The binder covers a compact patch of helix and loop on the target, a carrier domain-containing protein from Streptomyces. Carrier domains hold growing intermediates on a flexible arm during biosynthesis. The patch mixes greasy side chains with small polar ones and has acidic residues at one edge. Everything here is computed, not measured: the complexes are predicted structures, and each verdict on binding is inferred from how favorable the predicted interface looks.

Target sequence: MTPPQSLDDDAGDIMATQLAQAWHMTFGTPPDESSNFYEAGGQSIDAARMASAAAQSLPQVEDLDAHLMTSLLNEERWADVVRSGREFIAQSPRDPDLGTAG

Starting binder, 83 residues: SLGKKELEKAVKEASEFFKKVAEEGKKSGLIQAAKDEIAAEFSKVMDKIIEYKKEGKISEKEEFELQKALLKAKKKYINILEQ

Folding the sequences together gives this model.
Amino acid sequence: MTPPQSLDDDAGDIMATQLAQAWHMTFGTPPDESSNFYEAGGQSIDAARMASAAAQSLPQVEDLDAHLMTSLLNEERWADVVRSGREFIAQSPRDPDLGTAG
Amino acid sequence: SLGKKELEKAVKEASEFFKKVAEEGKKSGLIQAAKDEIAAEFSKVMDKIIEYKKEGKISEKEEFELQKALLKAKKKYINILEQ
């Protein structure tokens, strides 16, 4: 029997998975902990597109796309981008009804 | 700061440009061309924000708020072009 995972842990896992998939689609290789956005060939529009794609799975986390875009552009390592994204999600207010419309 | 004020003006002008391009794209049916123009202007202004941060003209917090405003404007008008 597994203890229930917090909603923040689930959202962080979804964010990291989706952003890694966007990275792989953009650059042709998966990121590793030391991957740098600019060294991989990223430009500002790539960061916006990747961040928006990842944030689509978490519409309840306000401004997640802006945060991920800024983090891709400013953090030196992928690990830091992911950690920063998880921290943002954990600290963000959100509307729990937004993700369940339907 | 003077750097922040310059970039706020640039973001506002970019938003007005996105609006004009989106309206013209909807009317003409040239949707992808409009999206490409918006992407090019977005990149130009985003690069300026990043440069100002590197030059110490704006703080990290100011950079984030400007980048967020620019992204919000881009998304608004891209959404209009798509639906």

In the starting model, two binder helices face the target. On helix 2, Ala39, Phe42, Met46 and Ile50 lie against target residues Ser44, Ile45, Ala48, Met69 and Leu73, while Asp47 hydrogen-bonds to Ser44. On helix 3, Phe64 and Leu71 cover a region around target Ala66, Lys68 and Lys75 form salt bridges with target Asp63 and Asp65, Glu63 and Gln67 hydrogen-bond to target Asn74 and Thr70, and Lys74 rests on target Ile45. This is the first parent sequence.

### Trial 1: Ile50Leu + Leu71Phe

Binder Ile50 touches target Leu73, and binder Leu71 sits against target Asp65, Ala66 and Met69. The double mutant scores below the parent sequence, which is kept. Leu50 still meets Leu73. Phe71 reaches Ala48 but loses Ala66, and binder Lys72 gains a salt bridge with Asp63. The bulkier ring may fit less well at position 71, though the paired swaps cannot be separated.

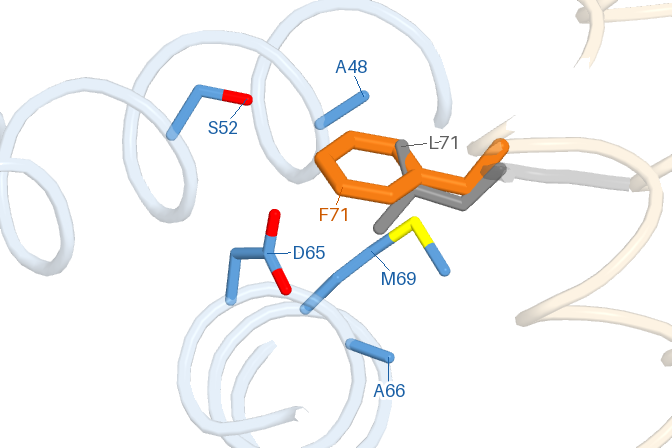
Leu71Phe near target Ala48, Asp65, Ala66 and Met69, with the old side chain gray, the new one orange and target residues blue. In every panel, a dashed line is a polar contact in that particular model; only those that persist from model to model count as bonds in the text.

### Trial 2: Phe42Trp

Binder Phe42 packs against target Ser44, Ile45 and Ala48. With Trp in its place, predicted affinity is higher, and this mutant becomes the parent sequence. Trp42 keeps those contacts and adds Met69, probably because its larger aromatic surface covers more of the greasy patch. In exchange, Met46 loses Leu73 and Asp47 loses its hydrogen bond to Ser44.

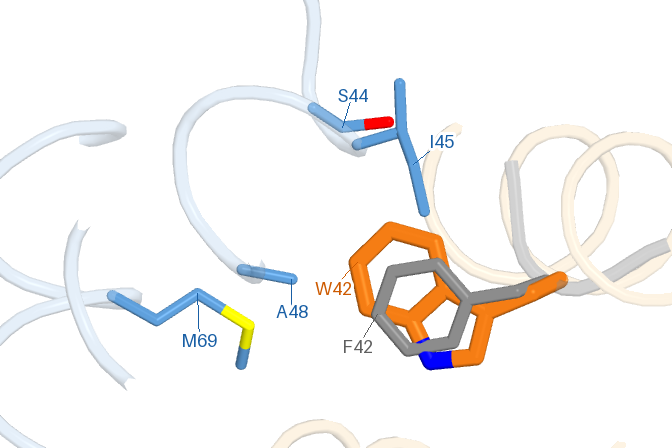
Phe42Trp beside target Ser44, Ile45, Ala48 and Met69.

### Trial 3: Lys68Tyr

Binder Lys68 lies along target Asp63 and Ala66 and forms a salt bridge with Asp63. The Tyr mutant is much less likely to bind, by the model, so the parent sequence stands. The prediction no longer settles on a trustworthy complex, leaving no new contacts to read. A likely reason is the loss of the positive charge facing Asp63.

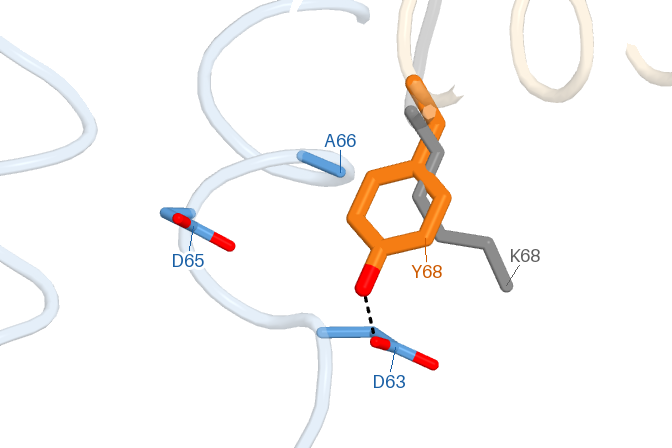
Lys68Tyr at the acidic edge formed by target Asp63 and Asp65, near Ala66.

### Trial 4: Ile50Val

In the current parent sequence, binder Ile50 makes only light contact with target Tyr38 and Leu73. Shortening it to Val is predicted to impair binding severely, and the swap is not carried forward. No reliable placement of the binder emerges. Val is slightly smaller and equally nonpolar; contacts this light do not explain so large a drop.

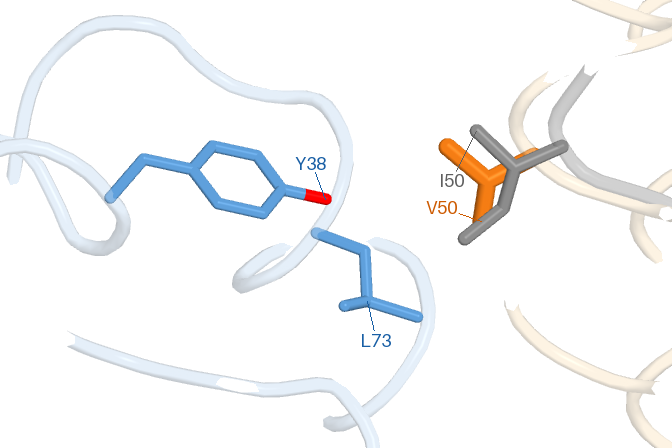
Ile50Val near target Tyr38 and Leu73.

### Trial 5: Lys68Phe + Leu71Thr

Lys68 holds its salt bridge with target Asp63 and also touches Ala66; Leu71 covers target Asp65, Ala66 and Met69. The outcome is a large predicted loss, and the parent sequence is unchanged. The model gives no dependable complex for the mutant. One swap removes a charge and the other trades a greasy side chain for a smaller, more polar one, so either or both may contribute.

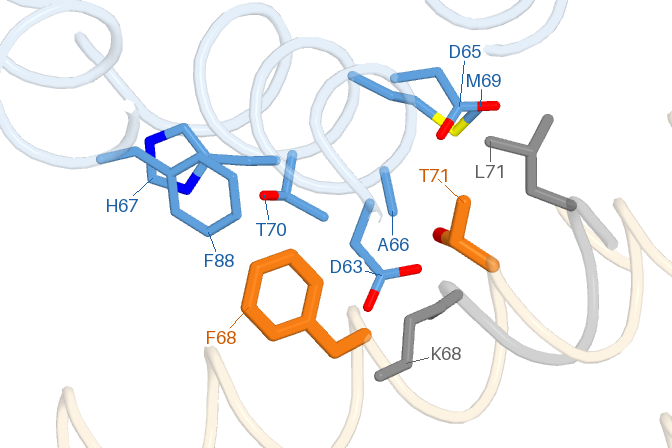
Lys68Phe and Leu71Thr around target Asp63, Asp65, Ala66 and Met69.

### Trial 6: Asp47Gln + Lys68Glu

Asp47 only grazes target Ser44 in this parent sequence, whereas Lys68 pairs with Asp63 and lies on Ala66. Predicted affinity is far lower for the double mutant, and the parent sequence remains in place. Its docking is too uncertain to interpret. Glu68 would put a negative charge beside the target's acidic residues, a plausible source of repulsion; the share due to Gln47 is unknown.

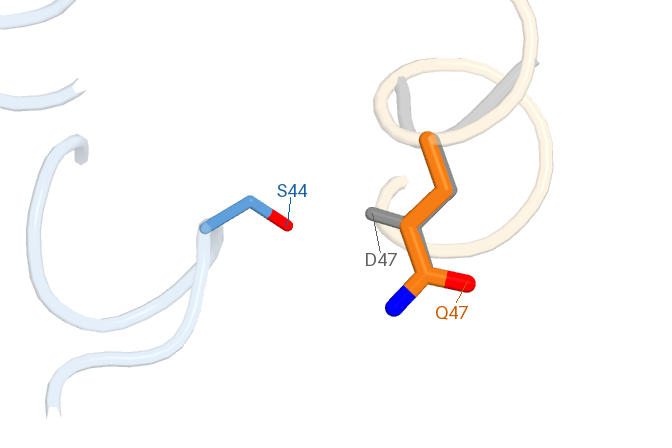
Asp47Gln near target Ser44, laid onto the parent sequence's pose.

### Trial 7: Ser43Asn

Binder Ser43 lightly touches target Ser44 and Ile45. The Asn mutant scores below the parent sequence, which still has Trp at position 42 and is retained. Asn43 does make new contacts: it hydrogen-bonds to Ser44 and to the backbone of Ile45, and packs on Ile45. Leu71 also gains Ala48. However, Glu63 loses its hydrogen bond to Asn74 and Phe64 loses His67, so the local gain may be offset elsewhere.

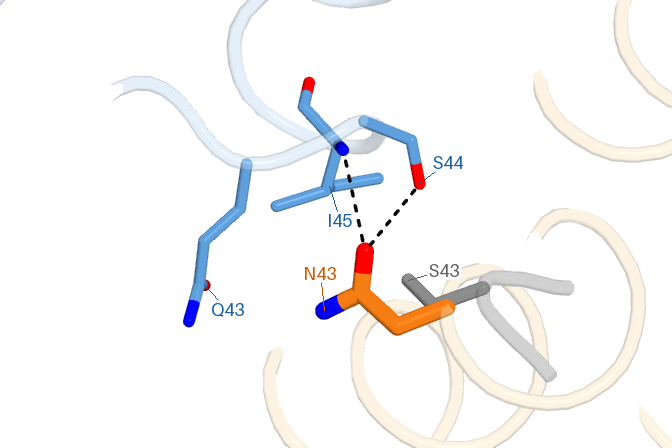
Ser43Asn near target Gln43, Ser44 and Ile45.

### Trial 8: Ser43Leu + Phe64Leu

Ser43 sits lightly by target Ser44 and Ile45, while Phe64 packs on target Ala66, His67 and Thr70. By the model, this mutant is much less likely to bind, and neither swap is kept. No interface can be read with confidence. Both the polar group at 43 and the aromatic ring at 64 are gone, and the trial cannot say which matters more.

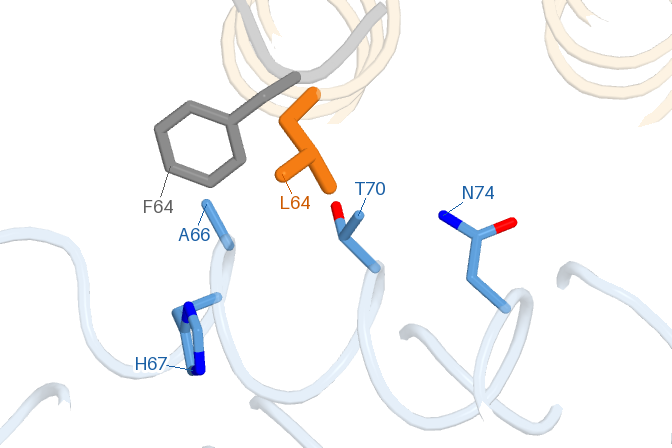
Phe64Leu near target Ala66, His67 and Thr70, laid onto the parent sequence's pose.

### Trial 9: Lys68Leu + Leu71Ile

Lys68 bridges to target Asp63 and touches Ala66, next to Leu71 on Asp65, Ala66 and Met69. The pair brings a steep predicted loss, leaving the parent sequence as before. The mutant complex is poorly defined in the model. Leu68 cannot form the salt bridge, which may account for part of the fall; the effect of Ile71 is not isolated here.

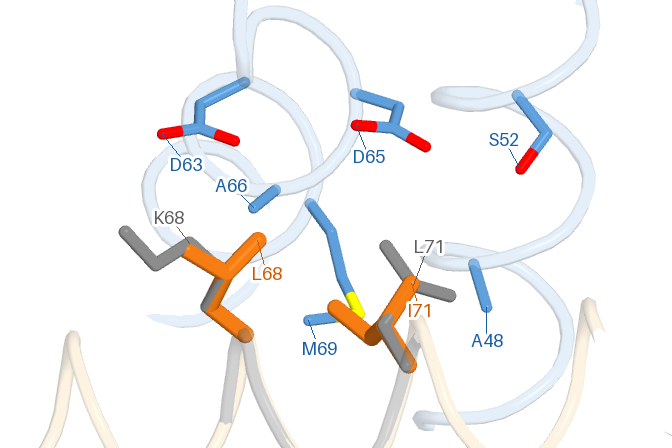
Lys68Leu and Leu71Ile by target Asp63, Asp65, Ala66 and Met69, laid onto the parent sequence's pose.

### Trial 10: Trp42Ile

Binder Trp42 spans target Ser44, Ile45, Ala48 and Met69. Replacing it with Ile is predicted to impair binding strongly, so Trp42 stays. The model finds no well-supported arrangement of the two proteins. Ile is still greasy but smaller and not aromatic, which suggests that nonpolar character alone is not enough here.

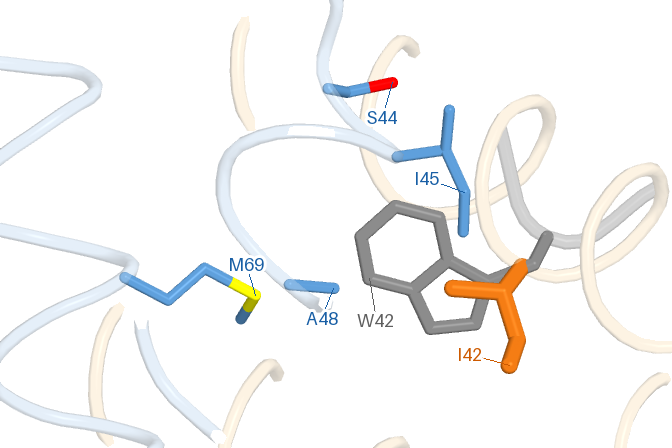
Trp42Ile facing target Ser44, Ile45, Ala48 and Met69.

### Trial 11: Trp42Asn + Phe64Met

Trp42 covers the Ser44, Ile45, Ala48 and Met69 patch of the target, and Phe64 lies on Ala66, His67 and Thr70. The double mutant scores far below the parent sequence and is dropped. Its predicted pose cannot be trusted. Both swaps remove an aromatic ring, and Asn42 also puts a polar group against a largely greasy patch, but their effects remain entangled.

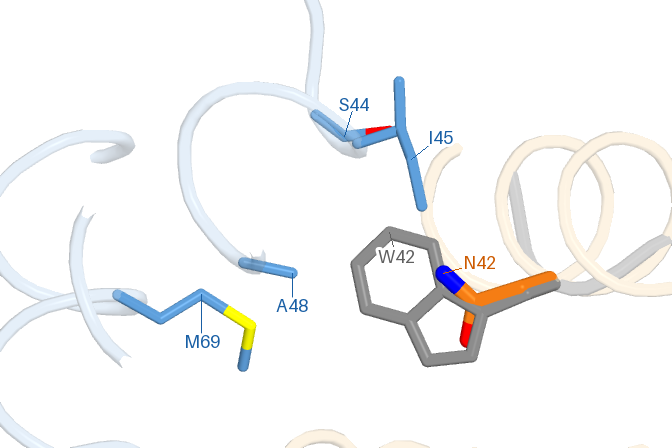
Trp42Asn near target Ser44, Ile45, Ala48 and Met69, laid onto the parent sequence's pose.

### Trial 12: Gln67Asn

Binder Gln67 hydrogen-bonds to target Thr70. Predicted affinity is lower with Asn, and the parent sequence is retained. Asn67 keeps that bond and adds Met69; Asp47 regains a hydrogen bond to Ser44, and Glu63 touches Thr70. Phe64, though, loses Thr70. The contacts do not clearly explain the decline.

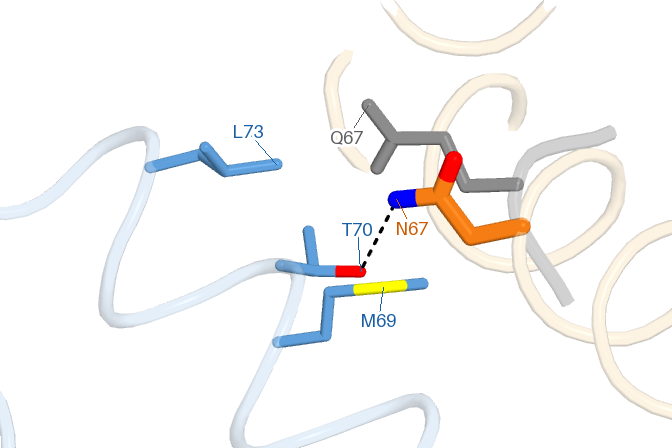
Gln67Asn near target Met69, Thr70 and Leu73.

### Trial 13: Asp47Ser + Ile50Phe

Both old residues have only slight contacts, Asp47 with target Ser44 and Ile50 with target Tyr38 and Leu73. A large predicted loss follows, and the parent sequence does not change. The model offers no firm pose for the mutant. Phe50 is bulkier and Ser47 lacks the acidic charge, yet such light original contacts do not show why the drop is so large.

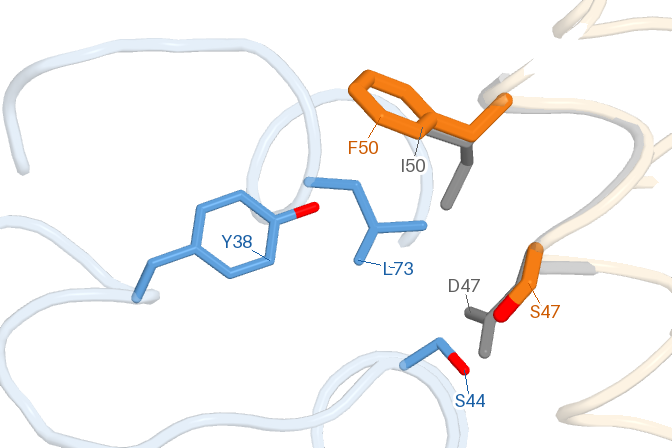
Asp47Ser and Ile50Phe near target Ser44, Tyr38 and Leu73, laid onto the parent sequence's pose.

### Trial 14: Trp42Phe + Ser43Asn

Trp42 packs on target Ser44, Ile45, Ala48 and Met69, and neighboring Ser43 barely meets Ser44 and Ile45. Together the swaps are predicted to improve binding greatly, and the mutant becomes the parent sequence. Phe42 keeps all of Trp42's contacts. Asn43 packs on Ile45 and hydrogen-bonds to the backbone of Ser44 and Ile45, while Met46 regains Leu73. Asn43 scored lower beside Trp42, and Phe42 scored lower beside Ser43, so the gain seems to belong to the pair; the smaller ring may leave Asn43 better placed.

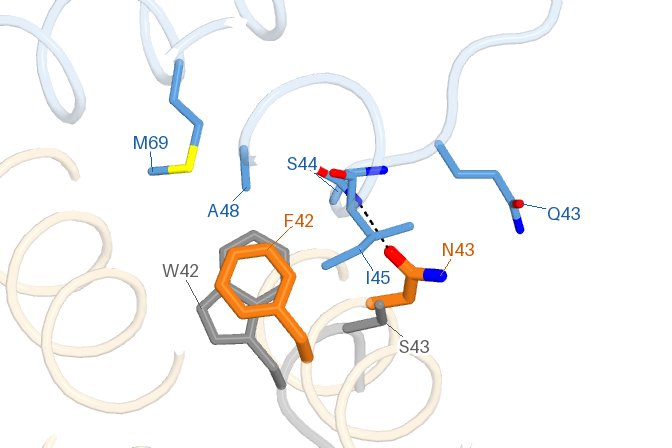
Trp42Phe and Ser43Asn at target Ser44, Ile45, Ala48 and Met69.

### Trial 15: Leu71Ile

Binder Leu71 now touches target Ala48, Asp65, Ala66 and Met69. The Ile mutant is far less likely to bind, by the model, and Leu71 remains. No confident complex is recovered. Since Leu and Ile are equally large and similarly greasy, the result hints that side-chain shape matters at this position.

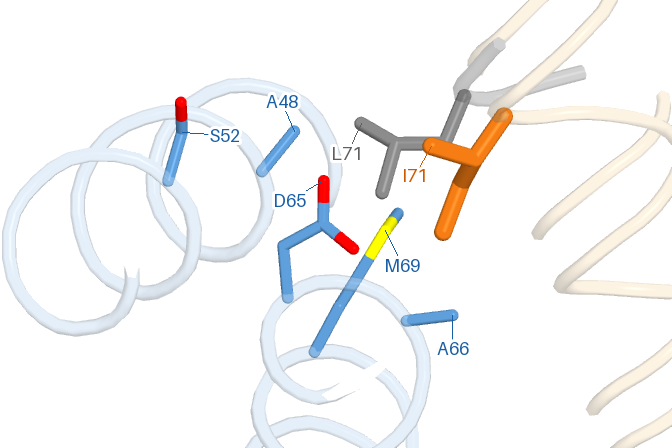
Leu71Ile among target Ala48, Asp65, Ala66 and Met69.

### Trial 16: Ala39Ile + Gln67Leu

Ala39 lies on target Ile45, and Gln67 hydrogen-bonds to target Thr70. The mutant scores far below the parent sequence, which is kept. Ile39 still meets Ile45, but Leu67 trades the Thr70 bond for contact with Met69. Phe42 loses Ser44, and Asn43 loses its bond to the Ser44 backbone. Added bulk at 39 and lost polarity at 67 are both possible causes.

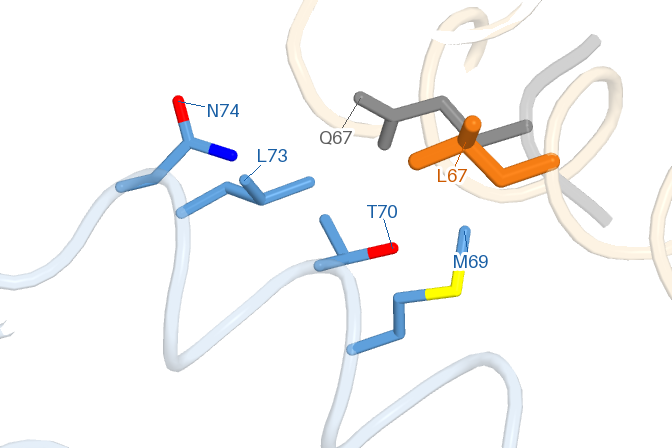
Gln67Leu near target Met69, Thr70, Leu73 and Asn74.

### Trial 17: Met46Ala + Lys74Tyr

Met46 packs on target Ser44, Met69 and Leu73, and Lys74 rests on target Ile45. The outcome is a predicted gain, and this mutant becomes the parent sequence. Ala46 merely grazes Ser44, while Tyr74 stays on Ile45. Gln67 swaps its Thr70 hydrogen bond for packing on Met69, and Phe64 loses Thr70. Tyr's aromatic ring may suit Ile45 better than Lys, but the contacts alone do not explain the improvement, and the swaps are not separated.

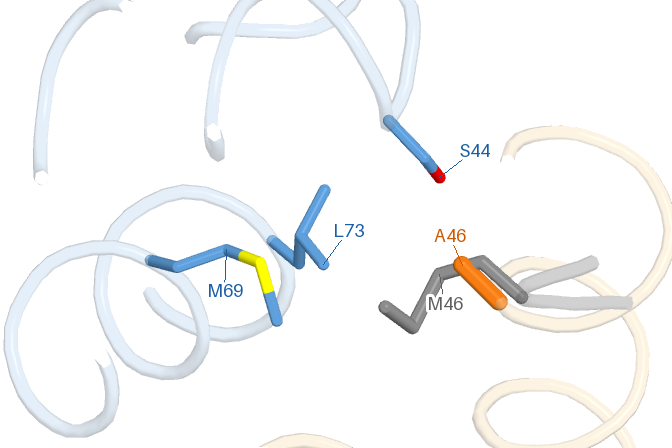
Met46Ala near target Ser44, Met69 and Leu73.

### Trial 18: Phe42Met + Phe64Ile

Phe42 covers target Ser44, Ile45, Ala48 and Met69; Phe64 sits on target Ala66 and His67. Predicted affinity falls sharply, and both Phe residues stay. Met42 retains only Ile45 and Met69, and Ile64 moves to Thr70, which Glu63 and Gln67 now also touch. Leu71 loses Ala66, though Tyr74 gains a hydrogen bond to Arg49. Losing two aromatic rings probably weakens coverage of the patch.

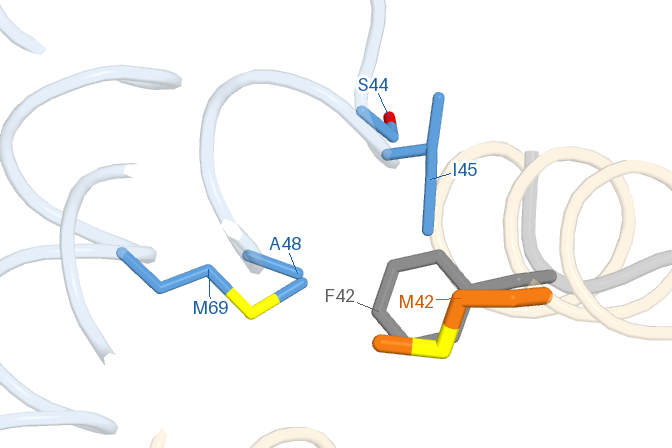
Phe42Met beside target Ser44, Ile45, Ala48 and Met69.

### Trial 19: Ala39Asp + Tyr74Trp

Ala39 and Tyr74 both pack on target Ile45. The double mutant scores about level with the parent sequence, so it is not carried forward. Asp39 keeps Ile45 and forms a salt bridge with target Arg49, and Trp74 extends over Ala48 and Arg49. These additions bring no clear predicted benefit; any gain from one swap could be masked by a cost from the other.

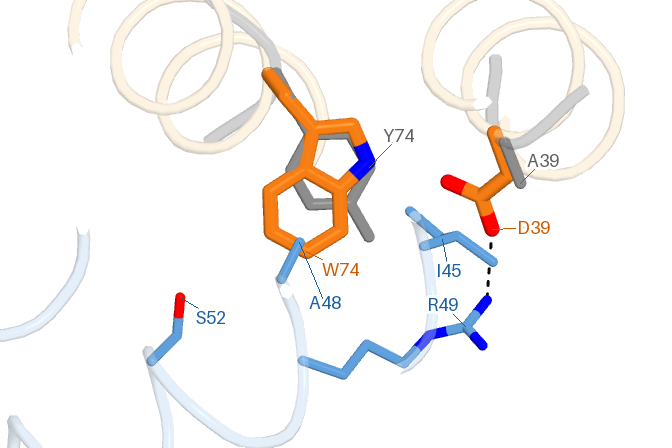
Ala39Asp and Tyr74Trp near target Ile45, Ala48 and Arg49.

### What this target wants from a binder

The best design overall is the mutant from trial 17. It differs from the starting binder by Ser43Asn, Met46Ala and Lys74Tyr, with Phe restored at position 42, and its predicted affinity is far higher than the start's.

Final binder: SLGKKELEKAVKEASEFFKKVAEEGKKSGLIQAAKDEIAAEFNKVADKIIEYKKEGKISEKEEFELQKALLKAYKKYINILEQ

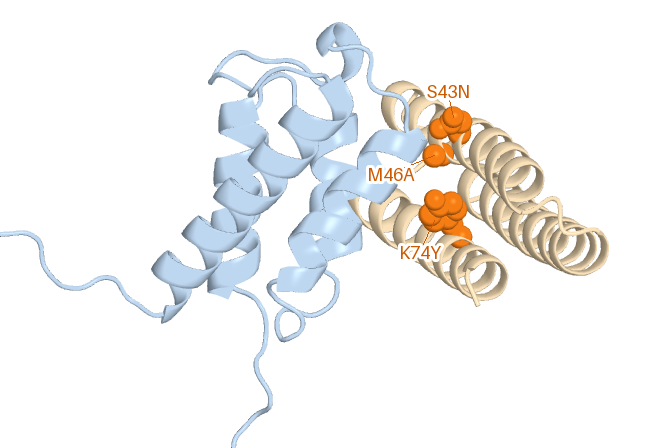
The whole final complex, with the target pale blue, the binder pale orange and the side chains that differ from the start as orange spheres.

The predictions favor an aromatic side chain at binder position 42, over target Ser44, Ile45, Ala48 and Met69. Phe works best beside Asn43, whose side chain bonds to the target backbone; Trp does better than Phe beside Ser43. These neighbors are best chosen together.

At position 68, a positive charge facing target Asp63 is favored. Tyr alone brings a large predicted loss, and Phe, Leu and Glu do no better in combinations. Lys75, paired with Asp65, fits the same pattern but is never varied.

Leu is favored at position 71: Ile alone fares far worse, and Phe and Thr also lose in pairs. Ile is favored at position 50, where Val alone is costly and Leu and Phe appear only in losing pairs. Phe64 looks valuable over target Ala66 and His67, although each of its replacements comes with another swap.

Gln67 is preferred to Asn, and probably to Leu. Position 46 tolerates a small Ala alongside Tyr74, and position 74 accepts an aromatic residue over Ile45. Asp47 is best left alone, on less certain evidence.

The predictions advise against removing the charge at 68, losing the aromatic ring at 42, or assuming that similar greasy side chains are interchangeable at 50 and 71. They also show that extra contacts do not guarantee a better score.